# Antibody Fv mutations against UPF0250 protein BPP0168

A leucine at the very end of the target sequence marked the binding site on UPF0250 protein BPP0168, from Burkholderiales. The site also took in strands, loops and a helical surface. All structures and outcomes here were computed predictions, not measurements.

Target: MHNIPPEESLIEYPSDFPIKVMGKQHPEFAQTLTEVVLQFDPAFDPASVEMRPSKGGNYMGLTFTVRATSREQLDSLYRALHGHPMVSIVL

Starting Fv: VH: EVQLVQSGAEVKKPGSSVKVSCKASGYNLEFYAISWVRQAPGQGLEWMGEILPLFDETYYAQKFQGRVTITADESTSTAYMELSSLRSEDTAVYYCARRKDGRGVFAYWGQGTLVTVSS VL: NFMLTQPHSVSESPGKTVTISCTRSSGSIDSGYVQWYQQRPGSAPTTVIYRYNERFSGVPDRFSGSIDSSSNSASLTISGLKTEDEADYYCQSYDYYIRGAVFGGGTKLTVL

This is the structural model for those sequences.
């Protein structure tokens, strides 16, 4: 019996999983964090990074849609992003 | 200083809706997630959802999916939570809360808004 | 999709030490920071510990946090208990799979 009730969510692997990151504007912000993502998803396409600057231009929001292959891989990626000095918020 | 000030207590009938406001001051609303957390009388804290204003995105707990709407109005520095199809078990204190950083701690809490659902 | 389980209540005498556990039901306790909140009756929660073991501003050093990977749990330890420590305590972490916060059920601390 492998049904998951509609009110319980599990990530199925593999899947495309969006991760959101915000930090202060820096010329290398997107490139630097893309390099972090590539350590955990080597097939990640850097051209697919979505960028959304803040209205005042002082912050940048990035969305990385990664190929999630396991819980351990996602947990490791989140830990790396959360601990990165350029990152204010990871979601 | 960072402050979150919520709208006043409400009494509602089953089947109706409630919209609670949370006015933020001391920071730029765009940059921080705002969550809504409720607490039924004598019960624990229950996360309902949050809005990410920079990304124009919202996330909801599965239990409330379809009944809750969370919005933010940056021009008035105010976040809103609307809960529809109210039932008696929705009687609770509703808090807005802001994270200190990303997935970190809820460092700032509103004073709470009591919503009572009774016939 | 994980739960955080806390004892319903704990009690201890003034001056003693109490530990409140917070056990994660699935996935590693290491995979998301654990926060601790204090709540007194009629008030909003306030932060005690964040990022497993960092004290929030103004919190006395007799409050500490830790994790134990073997039991998959986090703990709040309060030494030198005072009567003002009597409150409800909640642990909280973030579930990245459902993209939401998860709170423990809460622990009522009584100081006798």
């Amino acid at each position: 019996m492998h049904n998951i009730p509609p009110e319980e969510s599990l990530i199925e692997y593999p899947s495309d999983f969006p991760i959101k990151v915000m930090g202060k504007q820096h010329p290398e912000f997107a490139q630097t964090l893309t390099e972090v993502v590539l350590q955990f998803d080597p097939a990640f396409d850097p051209a697919s990074v979505e960028m959304r600057p803040s209205k005042g231009g002082n912050y940048m929001g990035l969305t990385f849609t990664v190929r999630a292959t396991s819980r351990e891989q996602l947990d490791s990626l989140y830990r790396a992003l959360h601990g990165h000095p350029m990152v204010s918020i990871v979601l | 200083e960072v402050q979150l000030v919520q709208s006043g207590a409400e009494v509602k009938k089953p089947g109706s809706s409630v919209k609670v406001s949370c006015k933020a001051s001391g920071y730029n609303l765009e940059f921080y997630a705002i969550s809504w957390v409720r607490q039924a009388p004598g019960q624990g804290l229950e996360w309902m959802g949050e809005i990410l204003p920079l990304f124009d995105e919202t996330y909801y707990a599965q239990k409330f999916q379809g009944r809750v709407t969370i919005t933010a109005d940056e021009s008035t520095s105010t976040a809103y939570m609307e809960l529809s199809s109210l039932r008696s078990e929705d009687t609770a204190v509703y808090y807005c809360a802001r994270r200190k950083d990303g997935r970190g701690v809820f460092a700032y809490w509103g004073q709470g808004t009591l919503v009572t659902v009774s016939s | 999709n994980f739960m955080l389980t806390q004892p319903h209540s704990v009690s201890e005498s003034p001056g003693k030490t109490v530990t409140i556990s917070c056990t994660r039901s699935s996935g590693s306790i290491d995979s998301g920071y654990v926060q601790w909140y204090q709540q007194r009756p009629g008030s909003a929660p306030t932060t005690v510990i964040y990022r497993y073991n960092e004290r929030f501003s103004g919190v006395p050093d007799r409050f500490s946090g830790s994790i134990d990977s073997s039991s998959n749990s986090a703990s709040l330890t309060i030494s030198g208990l005072k009567t003002e420590d009597e409150a409800d305590y909640y642990c909280q972490s973030y579930d990245y799979y459902i993209r939401g916060a998860v709170f423990g059920g809460g622990t009522k601390l009584t100081v006798l």

Binder residues carry HC (heavy chain) or LC (light chain), and unprefixed residues belong to the target. Numbering is sequential along each chain, not by an antibody scheme. Each step was built on and compared with the reference, the best design up to that point.

## Step 1: leucine in place of HC Phe55

Carrying leucine at this CDR-H2 position, the binder was predicted to bind worse than the reference. The phenylalanine had rested on strand residues Lys20, Met22 and Gly61. The variant could not be placed reliably, but a flat ring plausibly covered the surface over a glycine better than a branched side chain.

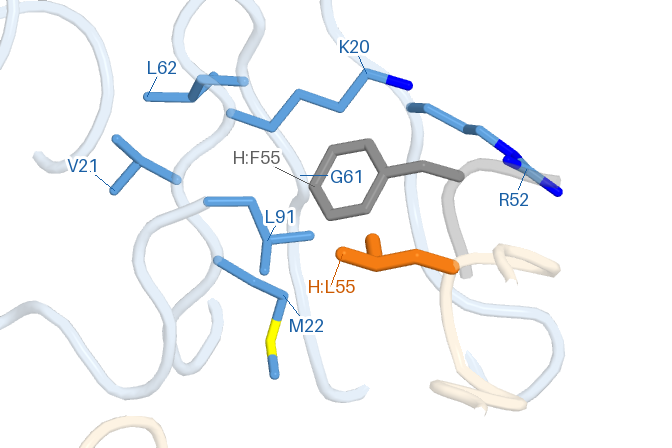
Leucine (orange) in place of HC Phe55 (gray), with target residues including Lys20, Met22 and Gly61 in blue. The close-ups each come from a single predicted structure, whose polar contacts are dashed; the description keeps to bonds found in a majority of the models.

## Step 2: tryptophan in place of HC Phe31

Tryptophan here in CDR-H1 gave a predicted affinity loss. The original ring had touched Ser54 and Tyr59. No dependable pose emerged, so excess bulk was only a possible explanation.

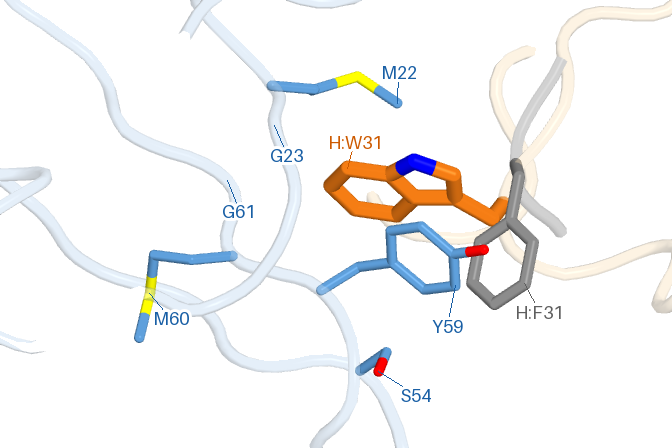
Tryptophan in place of HC Phe31, near Met22, Ser54 and Tyr59.

## Step 3: valine in place of LC Arg99

The binder received valine in CDR-L3, and modelled binding suffered. The arginine had only grazed Phe17 and Pro18, and the variant's placement was uncertain, so the contacts did not explain the loss.

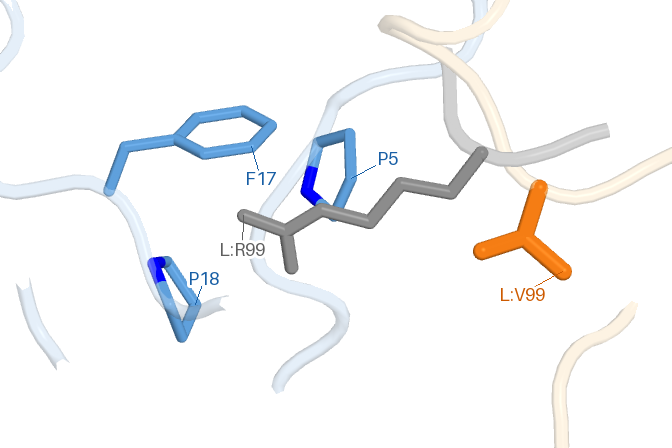
Valine in place of LC Arg99, with Pro5, Phe17 and Pro18.

## Step 4: valine in place of HC Phe55

Next came valine in CDR-H2, which tended to worsen predicted binding. There was no trustworthy pose to inspect. As with leucine, hydrophobicity alone apparently could not replace the ring against Lys20, Met22 and Gly61.

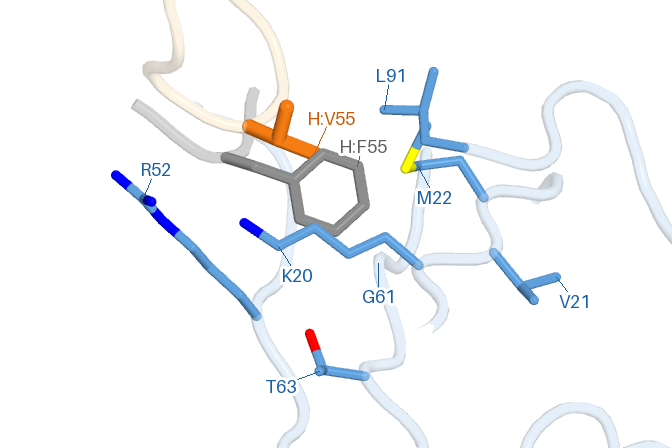
Valine in place of HC Phe55, with Lys20, Met22 and Gly61.

## Step 5: phenylalanine in place of LC Tyr96

With phenylalanine here, the computed interface was likely worse than the reference's. This CDR-L3 tyrosine had leaned on Tyr78 in the helical region. The variant had no reliable pose, but since only the hydroxyl was removed, a polar role for it seemed plausible.

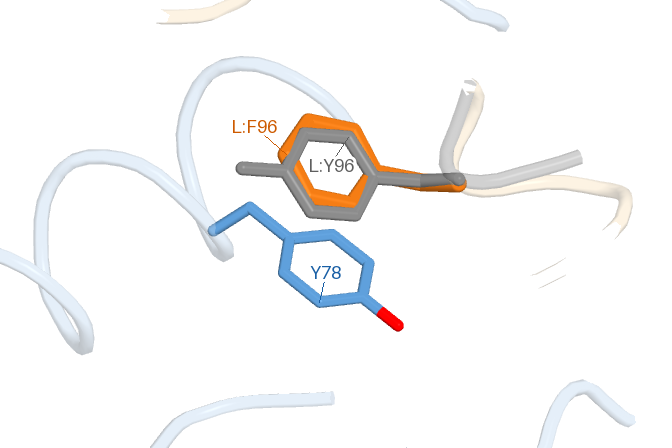
Phenylalanine in place of LC Tyr96 beside Tyr78, with the variant laid onto the earlier pose.

## Step 6: glutamate in place of HC Lys100, phenylalanine in place of LC Tyr97

Carrying both mutations, the binder was predicted to bind better, and it replaced the starting Fv as the reference. HC position 100, in CDR-H3, made no lasting target contact before or after. In CDR-L3, LC Phe97 kept the tyrosine's contacts with Ile11, Arg71 and Leu74 but lost its hydrogen bond to Asp75. These contacts did not explain the gain, and neither mutation could be credited alone.

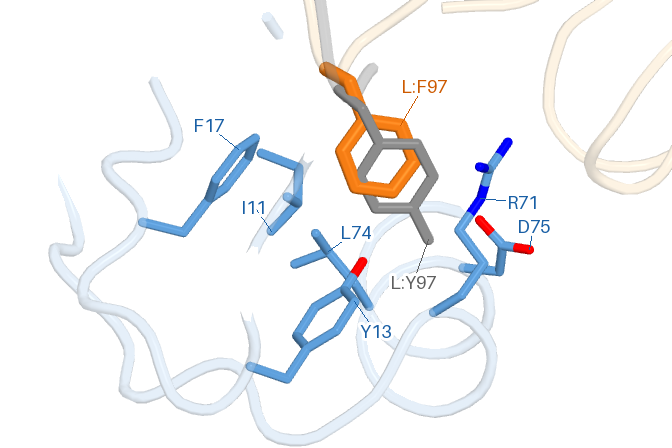
Phenylalanine in place of LC Tyr97, among Ile11, Arg71, Leu74 and Asp75.

## Step 7: leucine in place of HC Phe31

Leucine here brought a predicted affinity gain and was carried forward. The pose shifted, and the side chain kept Tyr59 while trading Ser54 for Met22 and Ile89. Given the tryptophan result, a smaller side chain seemed to fit this hydrophobic patch more easily.

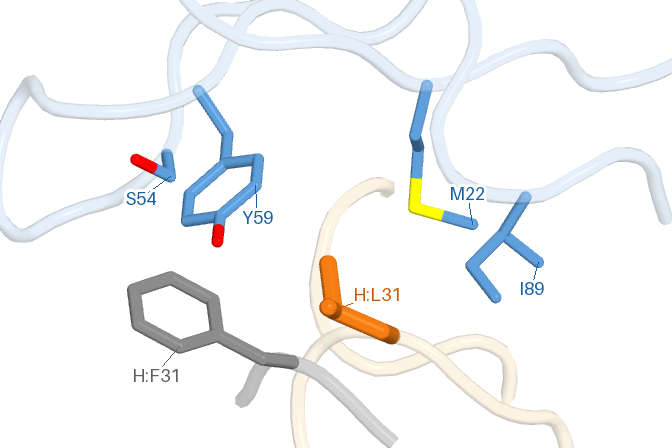
Leucine in place of HC Phe31, with Met22, Ser54, Tyr59 and Ile89.

## Step 8: methionine in place of HC Phe55

The ring was exchanged for methionine, and weaker modelled binding followed. In a shifted pose, methionine retained Lys20 and Gly61 and made a backbone hydrogen bond to Arg52, but lost Met22 and Leu62. HC Leu31 also left Met22. A flexible chain probably covered the strands less completely than the ring.

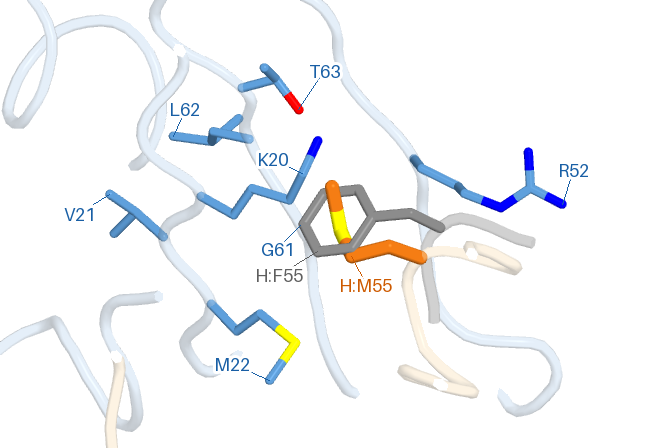
Methionine in place of HC Phe55, with Lys20, Met22, Arg52, Gly61 and Leu62.

## Step 9: phenylalanine in place of HC Leu52, glutamine in place of HC Arg99

This pair tended to worsen predicted binding. In CDR-H2, the leucine had touched Lys20, whereas phenylalanine reached Met22, Ile89 and Leu91. In CDR-H3, glutamine lost the arginine's faint contact with Leu91. The binder moved, and the salt bridge from HC Asp56 to Arg52 disappeared. The new hydrophobic contacts apparently did not compensate, though either mutation could have caused the loss.

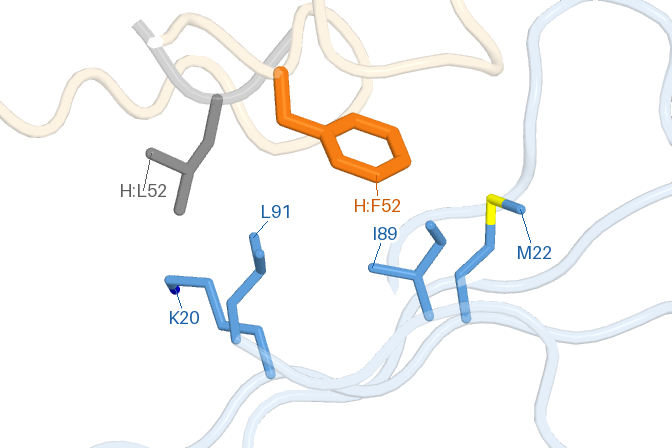
Phenylalanine in place of HC Leu52, with Lys20, Met22, Ile89 and Leu91.

## Step 10: tyrosine in place of HC Glu57

With tyrosine at this CDR-H2 position, the computed interface was likely far worse than the reference's. Glutamate had formed a salt bridge with Lys20, despite lying near the like-charged Glu50. Tyrosine lay against Lys20 and Leu91 but offered no charge, which probably mattered. As the pose changed, HC Glu30 also lost Ser54 and its hydrogen bond to the Lys55 backbone.

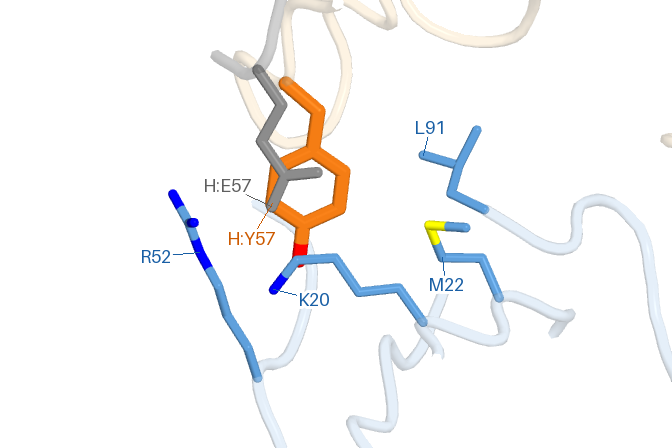
Tyrosine in place of HC Glu57 near Lys20 and Leu91, with the old binder laid onto the new pose.

## Step 11: valine in place of HC Leu54

Carrying valine here in CDR-H2, the binder was expected to bind far worse. Valine still met Met22 and Ser54, but the backbone hydrogen bond to Arg52 was gone. In the altered pose, HC Leu31 lost Met22 and HC Tyr32 lost Ile89. The shorter, beta-branched side chain may have changed how both loops sat.

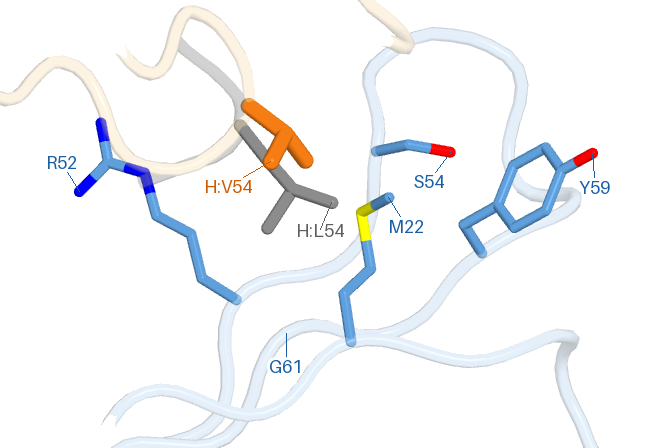
Valine in place of HC Leu54, with Met22, Arg52 and Ser54.

## Step 12: serine in place of HC Gly102

Serine in CDR-H3 gave a large predicted affinity gain, and this variant became the reference. Glycine had only brushed Tyr78, Val90 and Leu91. Serine settled against them, hydrogen-bonded to His82 and formed a backbone-to-backbone hydrogen bond with Val90. A small polar side chain seemed well suited to anchoring the loop between the helix and the target's C-terminal end.

The accompanying shift brought HC Arg103 against His82 and HC Leu52 against Leu91, although HC Leu54 and HC Asp56 gave up their bonds to Arg52.

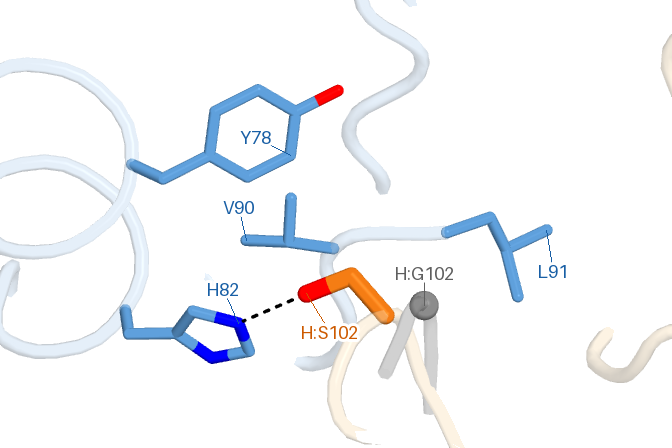
Serine in place of HC Gly102 among Tyr78, His82, Val90 and Leu91, with the old binder laid onto the new pose.

## Step 13: arginine in place of HC Tyr32, isoleucine in place of HC Phe55

The binder took both mutations, and modelled binding was badly impaired. The CDR-H1 tyrosine had contacted Ile89, while the phenylalanine had covered Lys20, Met22, Gly61, Leu62 and Leu91. No reliable pose was found. The loss agreed with the earlier replacements of HC Phe55, but the arginine's share remained unknown.

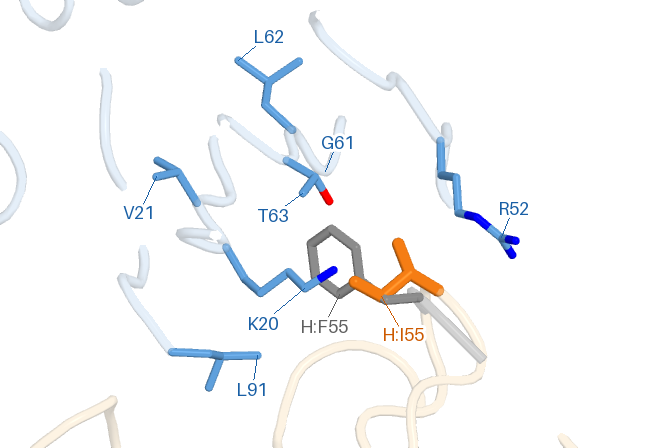
Isoleucine in place of HC Phe55 near Lys20, Gly61, Leu62 and Leu91, with the variant laid onto the earlier pose.

## Step 14: phenylalanine in place of HC Arg99

Phenylalanine here tended to worsen predicted binding greatly. The arginine had scarcely reached Leu91, and the ring found no steady partner. The pose moved, however, and HC Ser102 lost its Tyr78 contact and its hydrogen bonds to His82 and Val90. The arginine may therefore have supported the shape of CDR-H3, which would also fit the glutamine variant in step 9.

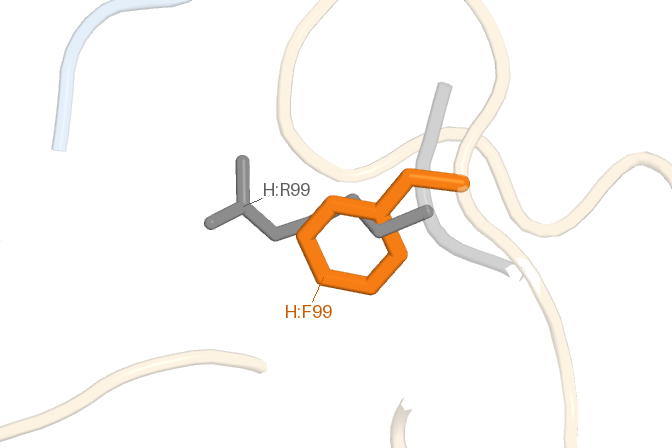
Phenylalanine in place of HC Arg99, with the old binder laid onto the new pose and no target residue close enough to draw.

## Step 15: asparagine in place of HC Phe55

With asparagine here, the computed interface was likely far worse than the reference's. The ring's broad contact shrank to a glancing touch on Lys20, suggesting that a small polar amide could not cover this patch. The binder shifted, and LC Ser31, LC Asp95 and LC Tyr96 lost interactions with Arg71.

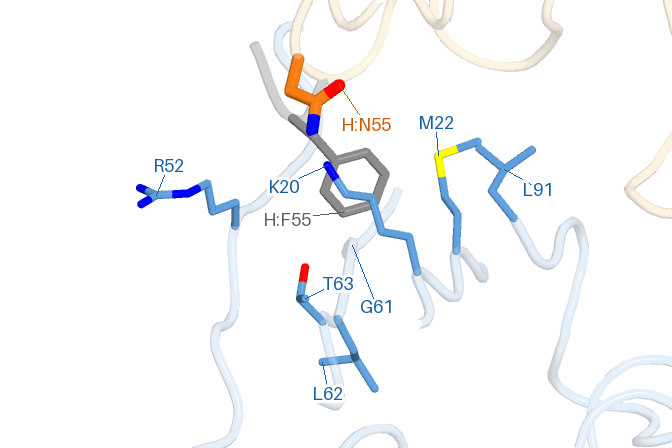
Asparagine in place of HC Phe55, with Lys20, Met22, Gly61, Leu62 and Leu91.

## The final design

The best design came from step 12 and was predicted to bind far better than the start. It carried HC Leu31, HC Glu100, HC Ser102 and LC Phe97.

Final Fv: VH: EVQLVQSGAEVKKPGSSVKVSCKASGYNLELYAISWVRQAPGQGLEWMGEILPLFDETYYAQKFQGRVTITADESTSTAYMELSSLRSEDTAVYYCARREDSRGVFAYWGQGTLVTVSS VL: NFMLTQPHSVSESPGKTVTISCTRSSGSIDSGYVQWYQQRPGSAPTTVIYRYNERFSGVPDRFSGSIDSSSNSASLTISGLKTEDEADYYCQSYDYFIRGAVFGGGTKLTVL

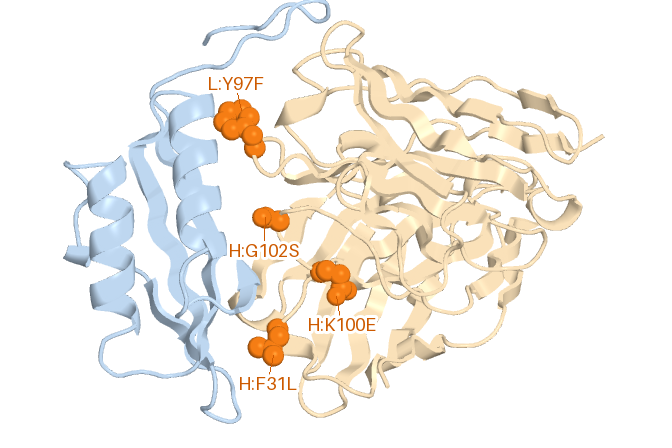
The whole final complex, with the target pale blue, the binder pale orange and side chains differing from the start as orange spheres.

## What this target wants

On the strands, the predictions favored phenylalanine at HC 55, leucines at HC 31 and HC 54, and a negative charge at HC 57 facing Lys20. Beside His82 and Val90, they favored a small hydrogen-bonding side chain, serine, at HC 102.

On the helical surface, they favored tyrosine at LC 96, which in the final model hydrogen-bonded to Arg71 and Asp75. A ring at LC 97 covered Ile11, Tyr13, Phe17 and Leu74, though phenylalanine there was tested only together with HC Glu100.

The predictions argued against aliphatic or small polar residues at HC 55, extra bulk at HC 31, valine at HC 54 and tyrosine at HC 57. They also favored keeping HC Arg99 and LC Arg99, even though both looked marginal from their direct contacts when mutated.